# Editing a minibinder against holo-[acyl-carrier-protein] synthase

A helical tryptophan stood out at this site on holo-[acyl-carrier-protein] synthase, in the company of a phenylalanine, a methionine and several arginines. Every structure and binding outcome described here was computed, not measured.

Target: MAQILGIGTDIVECLRIAQMIERHGELFITRVYTPHEIQYCQSRKAATQHFAGRWAAKEAVLKALGTGWRKGISWRDIEIRNAPGGRPSVALRGGARDVVEQLGITEMHISISHCRSHATAYALAEGPDKGSDDEEDDDELDEL

Starting binder: MKEIIELIEKMSKKEKLDFAYFLFFVYGGLGLEEQDELMEELKKMSSDEISVALGQFIEELDKYDKEELKEVLEEMA

Co-folded model of the target and the binder:
Amino acid sequence: MAQILGIGTDIVECLRIAQMIERHGELFITRVYTPHEIQYCQSRKAATQHFAGRWAAKEAVLKALGTGWRKGISWRDIEIRNAPGGRPSVALRGGARDVVEQLGITEMHISISHCRSHATAYALAEGPDKGSDDEEDDDELDEL
Amino acid sequence: MKEIIELIEKMSKKEKLDFAYFLFFVYGGLGLEEQDELMEELKKMSSDEISVALGQFIEELDKYDKEELKEVLEEMA
Repeated sequence: MAQILGIGTDIVECLRIAQMIERHGELFITRVYTPHEIQYCQSRKAATQHFAGRWAAKEAVLKALGTGWRKGISWRDIEIRNAPGGRPSVALRGGARDVVEQLGITEMHISISHCRSHATAYALAEGPDKGSDDEEDDDELDEL
Repeated sequence: MKEIIELIEKMSKKEKLDFAYFLFFVYGGLGLEEQDELMEELKKMSSDEISVALGQFIEELDKYDKEELKEVLEEMA
């Protein structure tokens, strides 16, 4: 059974994201979002909700890592991607990848939801199977 | 650092508060409630006091963040 090494959640008002975009434009957007994220969000109806969802997801990931400070992690080290079916996933690079490896995290799971007024996200940091170290392989062989 | 302070000092109080919000949001690593509390404190300050407080905050950032902030301030000015 896989270990849960961390969980994080965040909620953000879409208006805060809209105000940042309106007031600072590319200064804000390019400091937080990767080119791929920008292209995806700007291609969507209600683009601000998608930017807010990714903000919440990045925050949730940071919380799941347990880094109260960013600790050498850039916002763009946490990239939200969509598979060809639209399901979100996260790619971690740079400082975020380093922290993931140090903590023994094998997979980071995310979920994102938003409406007109708010976006929220969850992140779950998965570690190795507790029994995969030495002891639990037998259960799958006995499955009937 | 001196260039960053000079750019901030040229701003109006409103511009300093707009920059402060950007600074805390993007570089601060703060929760939304903490950010809101800091902004309310800054609003009570004079324009010159805000410049000092922002300079102190920026002093604690790493050199790469400081270099980026100089570019941001030049674009805002």

Initially, the binder's second helix laid Phe22, Phe25 and Val26 against a nonpolar target patch including Met20, Phe28 and Trp55, while its acidic residues paired with target arginines. Each step edited the parent, the best binder so far.

## Aspartate in place of Leu32

This variant should bind more tightly than the parent. In the third helix, leucine had only rested against target Arg16. Aspartate kept that contact and added a salt bridge, which probably outweighed the like charge of nearby target Glu13. The edit was kept.

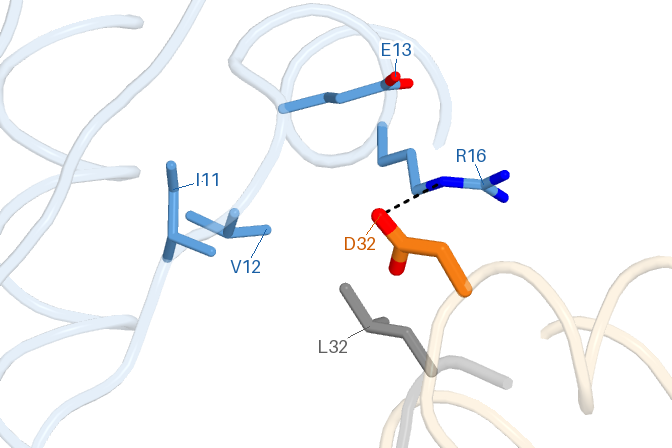
Aspartate (new, orange) in place of Leu32 (old, gray), with target residues including Glu13 and Arg16 in blue. In every panel, a dashed line is a polar contact in that particular model; some don't hold up in repeat predictions, and the text doesn't count them.

## Glutamate in place of Tyr27 and of Asp62

Against the parent, predicted binding came out worse, and no reliable complex emerged. Second-helix Tyr27 had grazed target Arg31, Trp69 and Arg70, while loop residue Asp62 had hydrogen-bonded to the backbone of target Gly72. Neither edit could be blamed alone, and both were dropped.

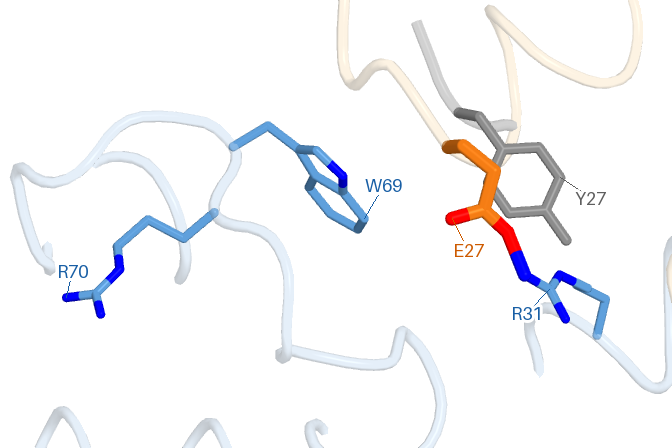
Glutamate in place of Tyr27, with target Arg31, Trp69 and Arg70.

## Glutamine in place of Tyr21, threonine in place of Phe22

The modelled interaction suffered greatly, leaving the placement uncertain. Tyr21 had hydrogen-bonded to target Arg16 and touched Met20; Phe22 had nestled among target Met20, His24, Leu27 and Phe28. Smaller polar side chains presumably covered this greasy surface poorly.

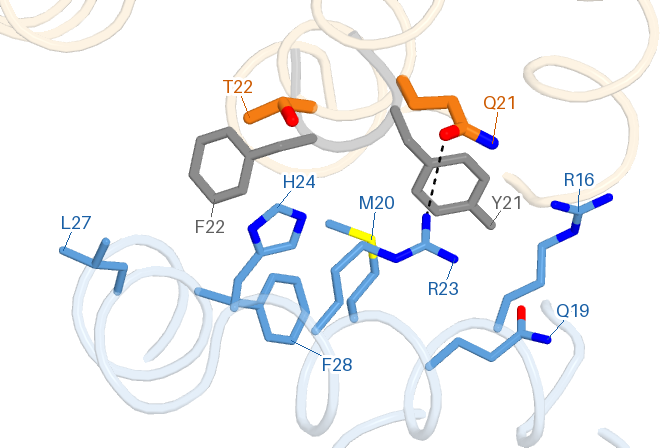
Glutamine in place of Tyr21 and threonine in place of Phe22, with target Arg16, Met20 and Phe28.

## Tryptophan in place of Tyr21, leucine in place of Glu75

The short version: likely much worse binding, with no dependable pose. Tryptophan lacked the hydroxyl Tyr21 could offer target Arg16, and leucine removed a fifth-helix charge beside target Leu27. Either could have mattered.

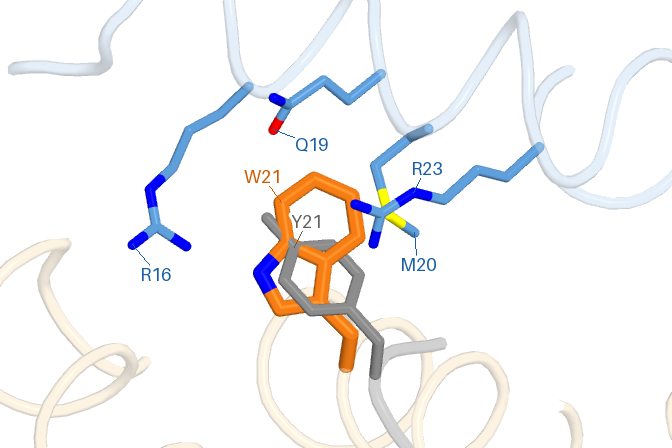
Tryptophan in place of Tyr21, with target Arg16 and Met20.

## Tyrosine in place of Asp32, glutamine in place of Ala77

If these edits were made, binding would probably improve greatly. Tyrosine gave up the salt bridge to target Arg16 but lay against Asp10, Val12 and Arg16, hydrogen-bonding to target Asp10 and Trp55. A ring with a polar tip seemed well suited to this mixed surface.

Terminal residue 77 made no lasting contact either way, so tyrosine was the likelier cause, though it was not tested alone. Elsewhere, binder Glu71 gained a salt bridge to target Arg31, and binder Glu68 lost one to Arg76. Both edits were carried forward.

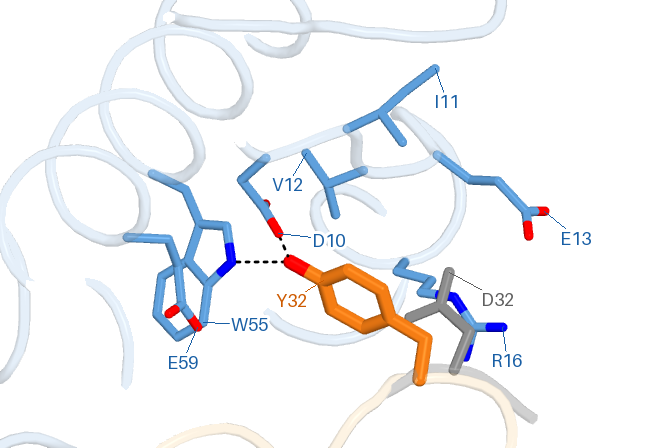
Tyrosine in place of Asp32, with target Asp10, Val12, Arg16 and Trp55.

## Serine in place of Glu75

This variant should bind far less tightly than the parent. Serine still touched target Leu27 but lost glutamate's salt bridge to Arg31, and binder Val72 also slipped off that arginine. The short, neutral side chain apparently could not support this edge of the interface.

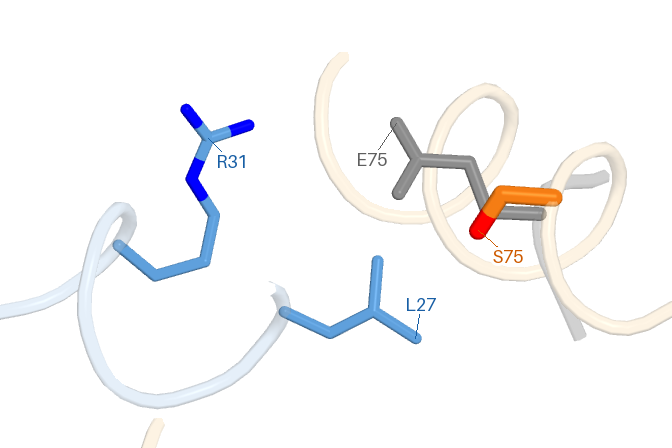
Serine in place of Glu75, with target Leu27 and Arg31.

## Tryptophan in place of Val26, histidine in place of Glu71

Relative to the parent, the prediction was far worse and gave no trustworthy arrangement. Val26 had sat against target Phe28, with a backbone hydrogen bond to Trp75. Tryptophan may have crowded that spot, while histidine removed the acid paired with target Arg31.

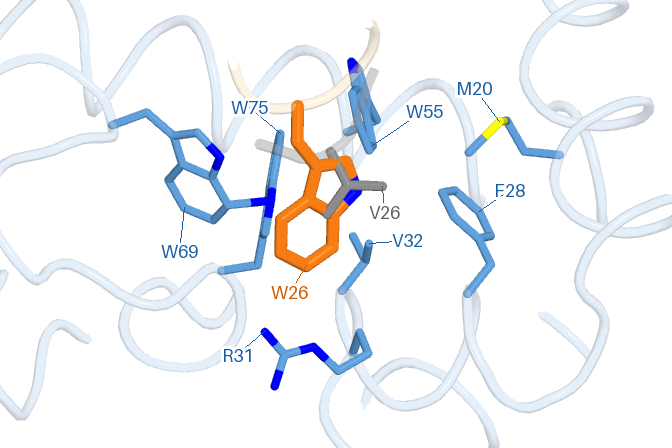
Tryptophan in place of Val26, with target Phe28, Arg31 and Trp75.

## Tyrosine in place of Phe22, leucine in place of Asp62

The computed interaction suffered badly. Tyrosine kept all of phenylalanine's partners, leucine lost only a glancing touch on target Lys71 and Gly72, and binder Val72 left target Arg31. Burying a hydroxyl might have been costly, but the contacts did not explain so large a drop.

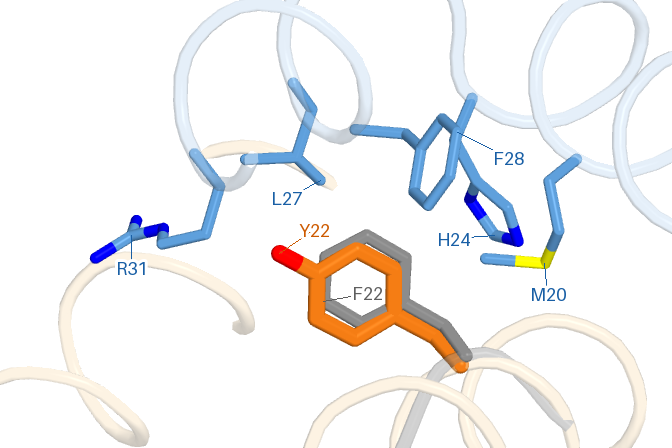
Tyrosine in place of Phe22, with target Met20, His24, Leu27 and Phe28.

## Leucine in place of Phe22, threonine in place of Val26

In brief: likely worse binding. Leucine fell short of target Leu27, which binder Met76 also lost. Threonine kept valine's contacts and added a hydrogen bond to target Arg31, yet that apparently did not offset thinner nonpolar packing.

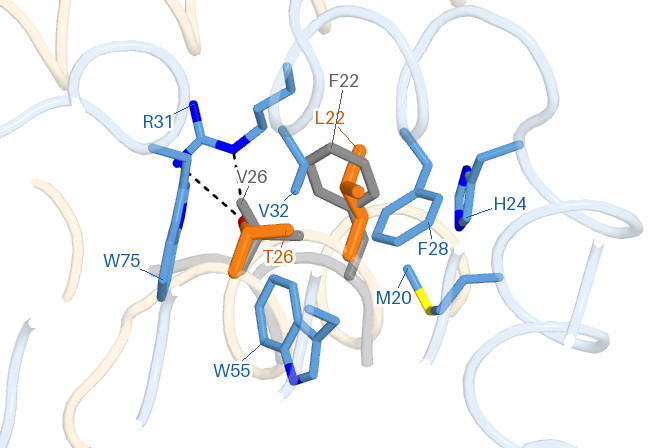
Leucine in place of Phe22 and threonine in place of Val26, with target Phe28 and Arg31.

## Asparagine in place of Phe22, isoleucine in place of Phe25

With these edits, binding would probably be severely compromised; the model found no convincing pose. Phe25 had spanned target Arg16, Ile17, Met20, Phe28 and Trp55. Branched isoleucine offered less reach, and asparagine put a polar amide in the neighbouring nonpolar site.

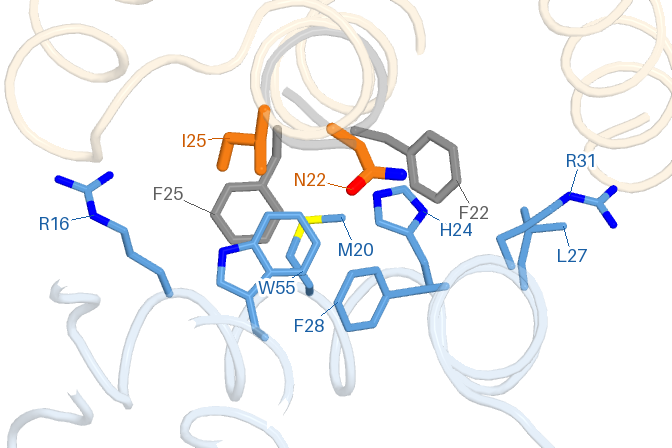
Asparagine in place of Phe22 and isoleucine in place of Phe25, laid onto the earlier design's pose, with target Met20, Phe28 and Trp55.

## Proline in place of Phe22, tyrosine in place of Phe25

This variant should bind far more weakly than the parent, and its position was unresolved. Proline removed a contact-making ring and probably distorted the second helix, obscuring whether a hydroxyl at 25 was tolerable.

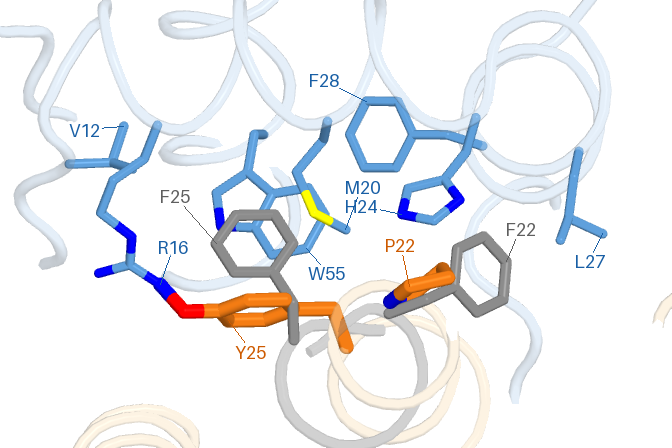
Proline in place of Phe22 and tyrosine in place of Phe25, with target Met20, Phe28 and Trp55.

## Histidine in place of Phe22, serine in place of Asp65

Compared with the parent, predicted binding was far worse, without a credible complex. Histidine brought a more polar ring to the patch around target Phe28, and serine removed the fifth-helix acid paired with target Arg70. Their effects could not be separated.

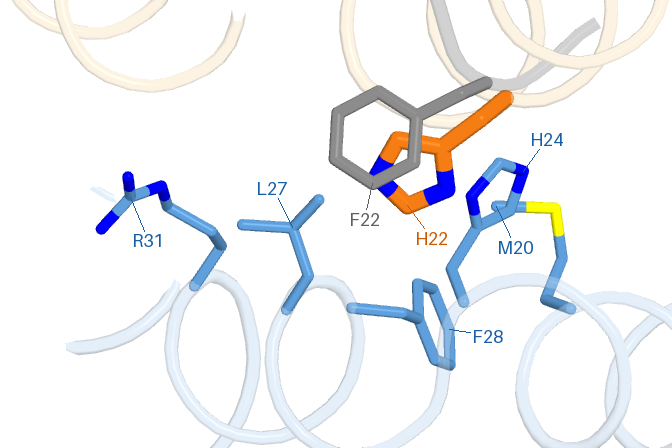
Histidine in place of Phe22, laid onto the earlier design's pose, with target Met20, Leu27 and Phe28.

## Glutamate in place of Tyr21, lysine in place of Phe25

The predicted interaction suffered heavily, and no pose was secure. Charges replaced two rings that had covered target Met20. Lysine plausibly fitted poorly among nonpolar residues and beside positive target Arg16.

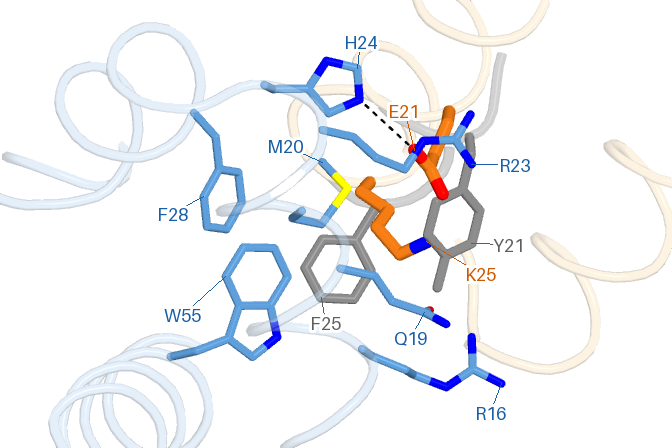
Glutamate in place of Tyr21 and lysine in place of Phe25, with target Arg16, Met20 and Trp55.

## Methionine in place of Phe22, glutamate in place of Asp62

The short version: likely better binding. Methionine retained target Met20, His24, Leu27 and Phe28 and also reached Arg31, perhaps because its flexible nonpolar chain followed the surface better. Glutamate, like aspartate, merely brushed target Lys71 and Gly72, though its share was not isolated.

Binder Val26 gained target Val32, binder Met76 shifted from Leu27 to His24, and binder Tyr21 left Met20. Both edits joined the parent.

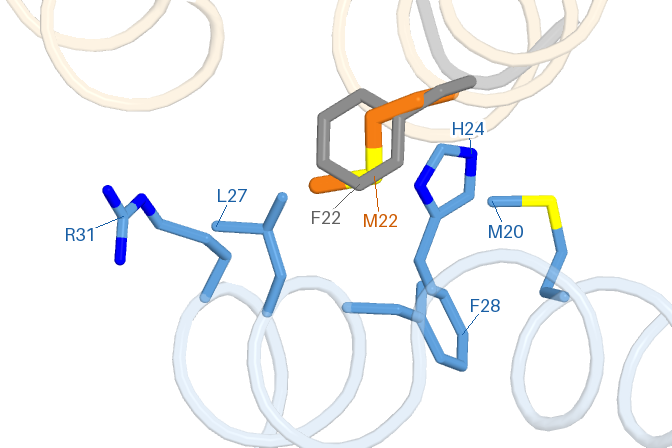
Methionine in place of Phe22, with target Met20, His24, Leu27, Phe28 and Arg31.

## Histidine in place of Phe57, threonine in place of Glu60

These edits would probably compromise binding. Neither fourth-helix position held the target before or after. However, binder Tyr27 lost a backbone hydrogen bond to target Trp69, and binder Asp65 lost its salt bridge to Arg70, suggesting an indirect shift. A new bridge from binder Glu68 to target Arg31 did not appear to compensate.

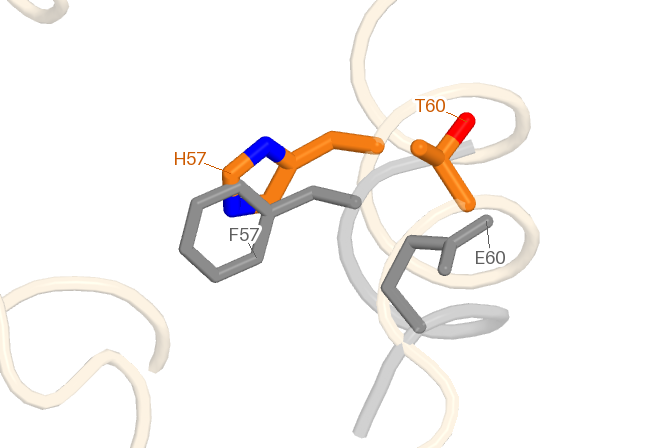
Histidine in place of Phe57 and threonine in place of Glu60, with no target residue close enough to draw.

## Proline in place of Phe25

This variant should bind far less tightly than the parent, and could not be placed reliably. Proline removed the ring spanning target Arg16 to Trp55 and, lacking a backbone amide hydrogen, probably disrupted the helix.

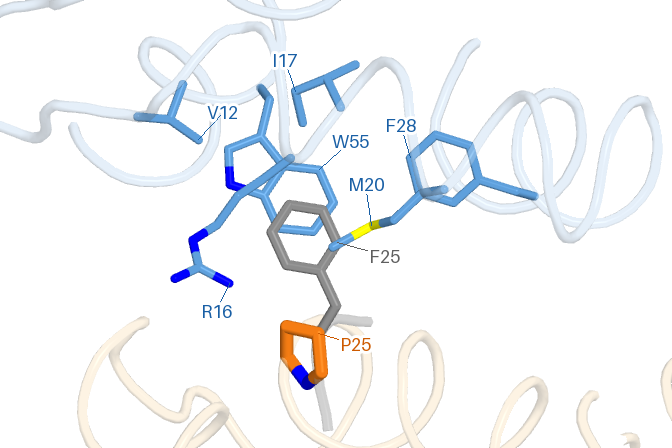
Proline in place of Phe25, with target Ile17, Met20, Phe28 and Trp55.

## Methionine in place of Phe25

Against the parent, predicted binding was about equivalent. Methionine kept target Arg16, Met20 and Trp55 but lost Ile17 and Phe28. A long nonpolar chain seemed sufficient without a ring. The parent kept phenylalanine.

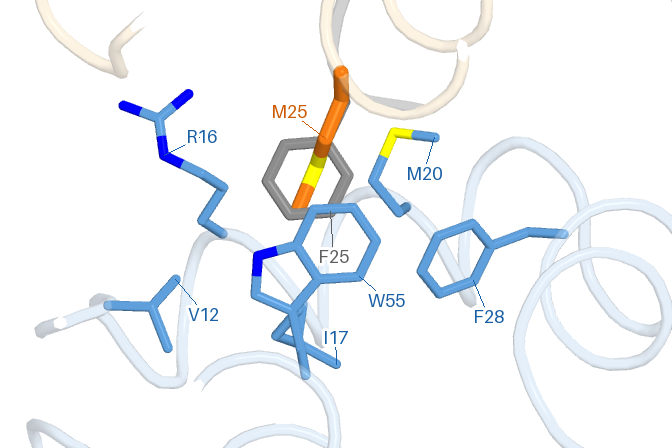
Methionine in place of Phe25, with target Arg16, Ile17, Met20, Phe28 and Trp55.

## Leucine in place of Phe25, methionine in place of Glu68

The modelled interaction suffered greatly, with no settled pose. Leucine may have lacked the reach of phenylalanine or methionine, but the other edit also removed the acid then paired with target Arg76, leaving the cause open.

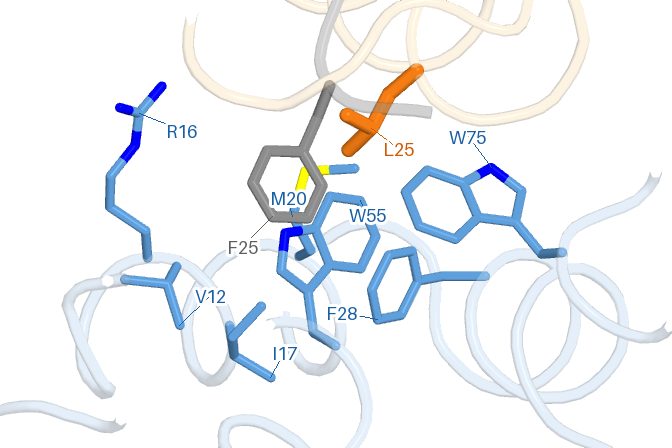
Leucine in place of Phe25, with target Met20, Phe28 and Trp55.

## Lysine in place of Glu15, histidine in place of Tyr64

In brief: likely no real change. Position 15, in the second helix, made no stable contact either way. Histidine lost only fifth-helix Tyr64's faint touch on target Ser74 and Arg76, while binder Asp18 gained packing against target Arg23. Both positions seemed peripheral, and the parent stayed.

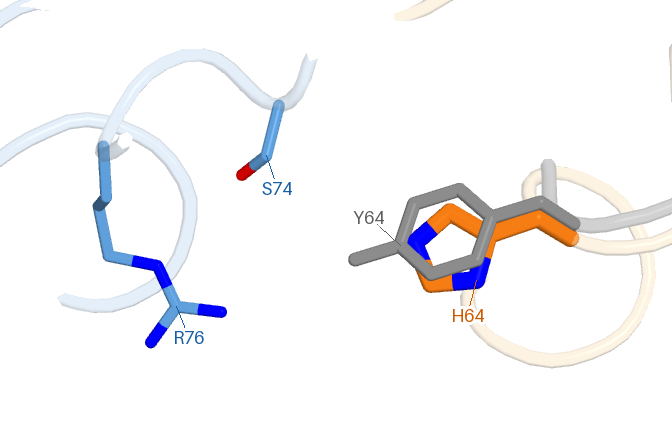
Histidine in place of Tyr64, with target Ser74 and Arg76.

## The resulting design

The best design carried Met22, Tyr32, Glu62 and Gln77. It was predicted to bind far better than the start, with a confidently modelled interface.

Final binder: MKEIIELIEKMSKKEKLDFAYMLFFVYGGLGYEEQDELMEELKKMSSDEISVALGQFIEELEKYDKEELKEVLEEMQ

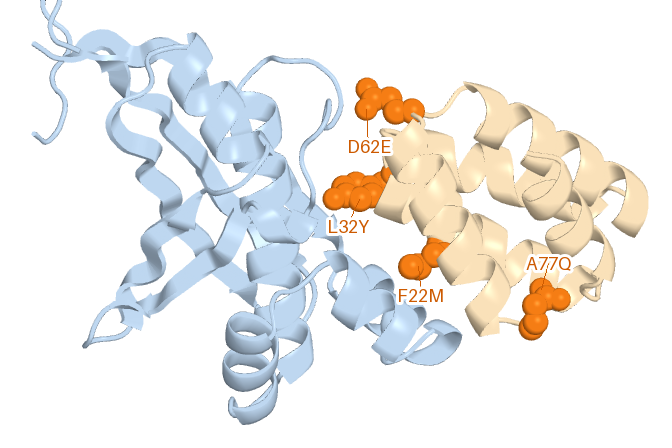
The final complex, with the target pale blue, the binder pale orange and side chains differing from the start as orange spheres.

## What the target wanted

The predictions favored a nonpolar core on the binder's second helix: methionine at 22 against target Met20, Leu27 and Phe28, phenylalanine or methionine at 25 against Trp55, and compact valine at 26. At binder position 32 they favored tyrosine, combining packing with hydrogen bonds to target Asp10 and Trp55.

Around that core, binder Asp18, Asp36, Asp65, Glu68 and Glu71 paired with target Arg23, Arg16, Arg70, Arg76 and Arg31, respectively. Glutamate was strongly preferred to serine at 75, although the final model retained only its contact with target Leu27.

The predictions argued against proline in the second helix and, less certainly because those edits came in pairs, against polar groups at 22 or 25, bulk at 26, replacing Tyr21 or Tyr27, and stripping the surrounding acids.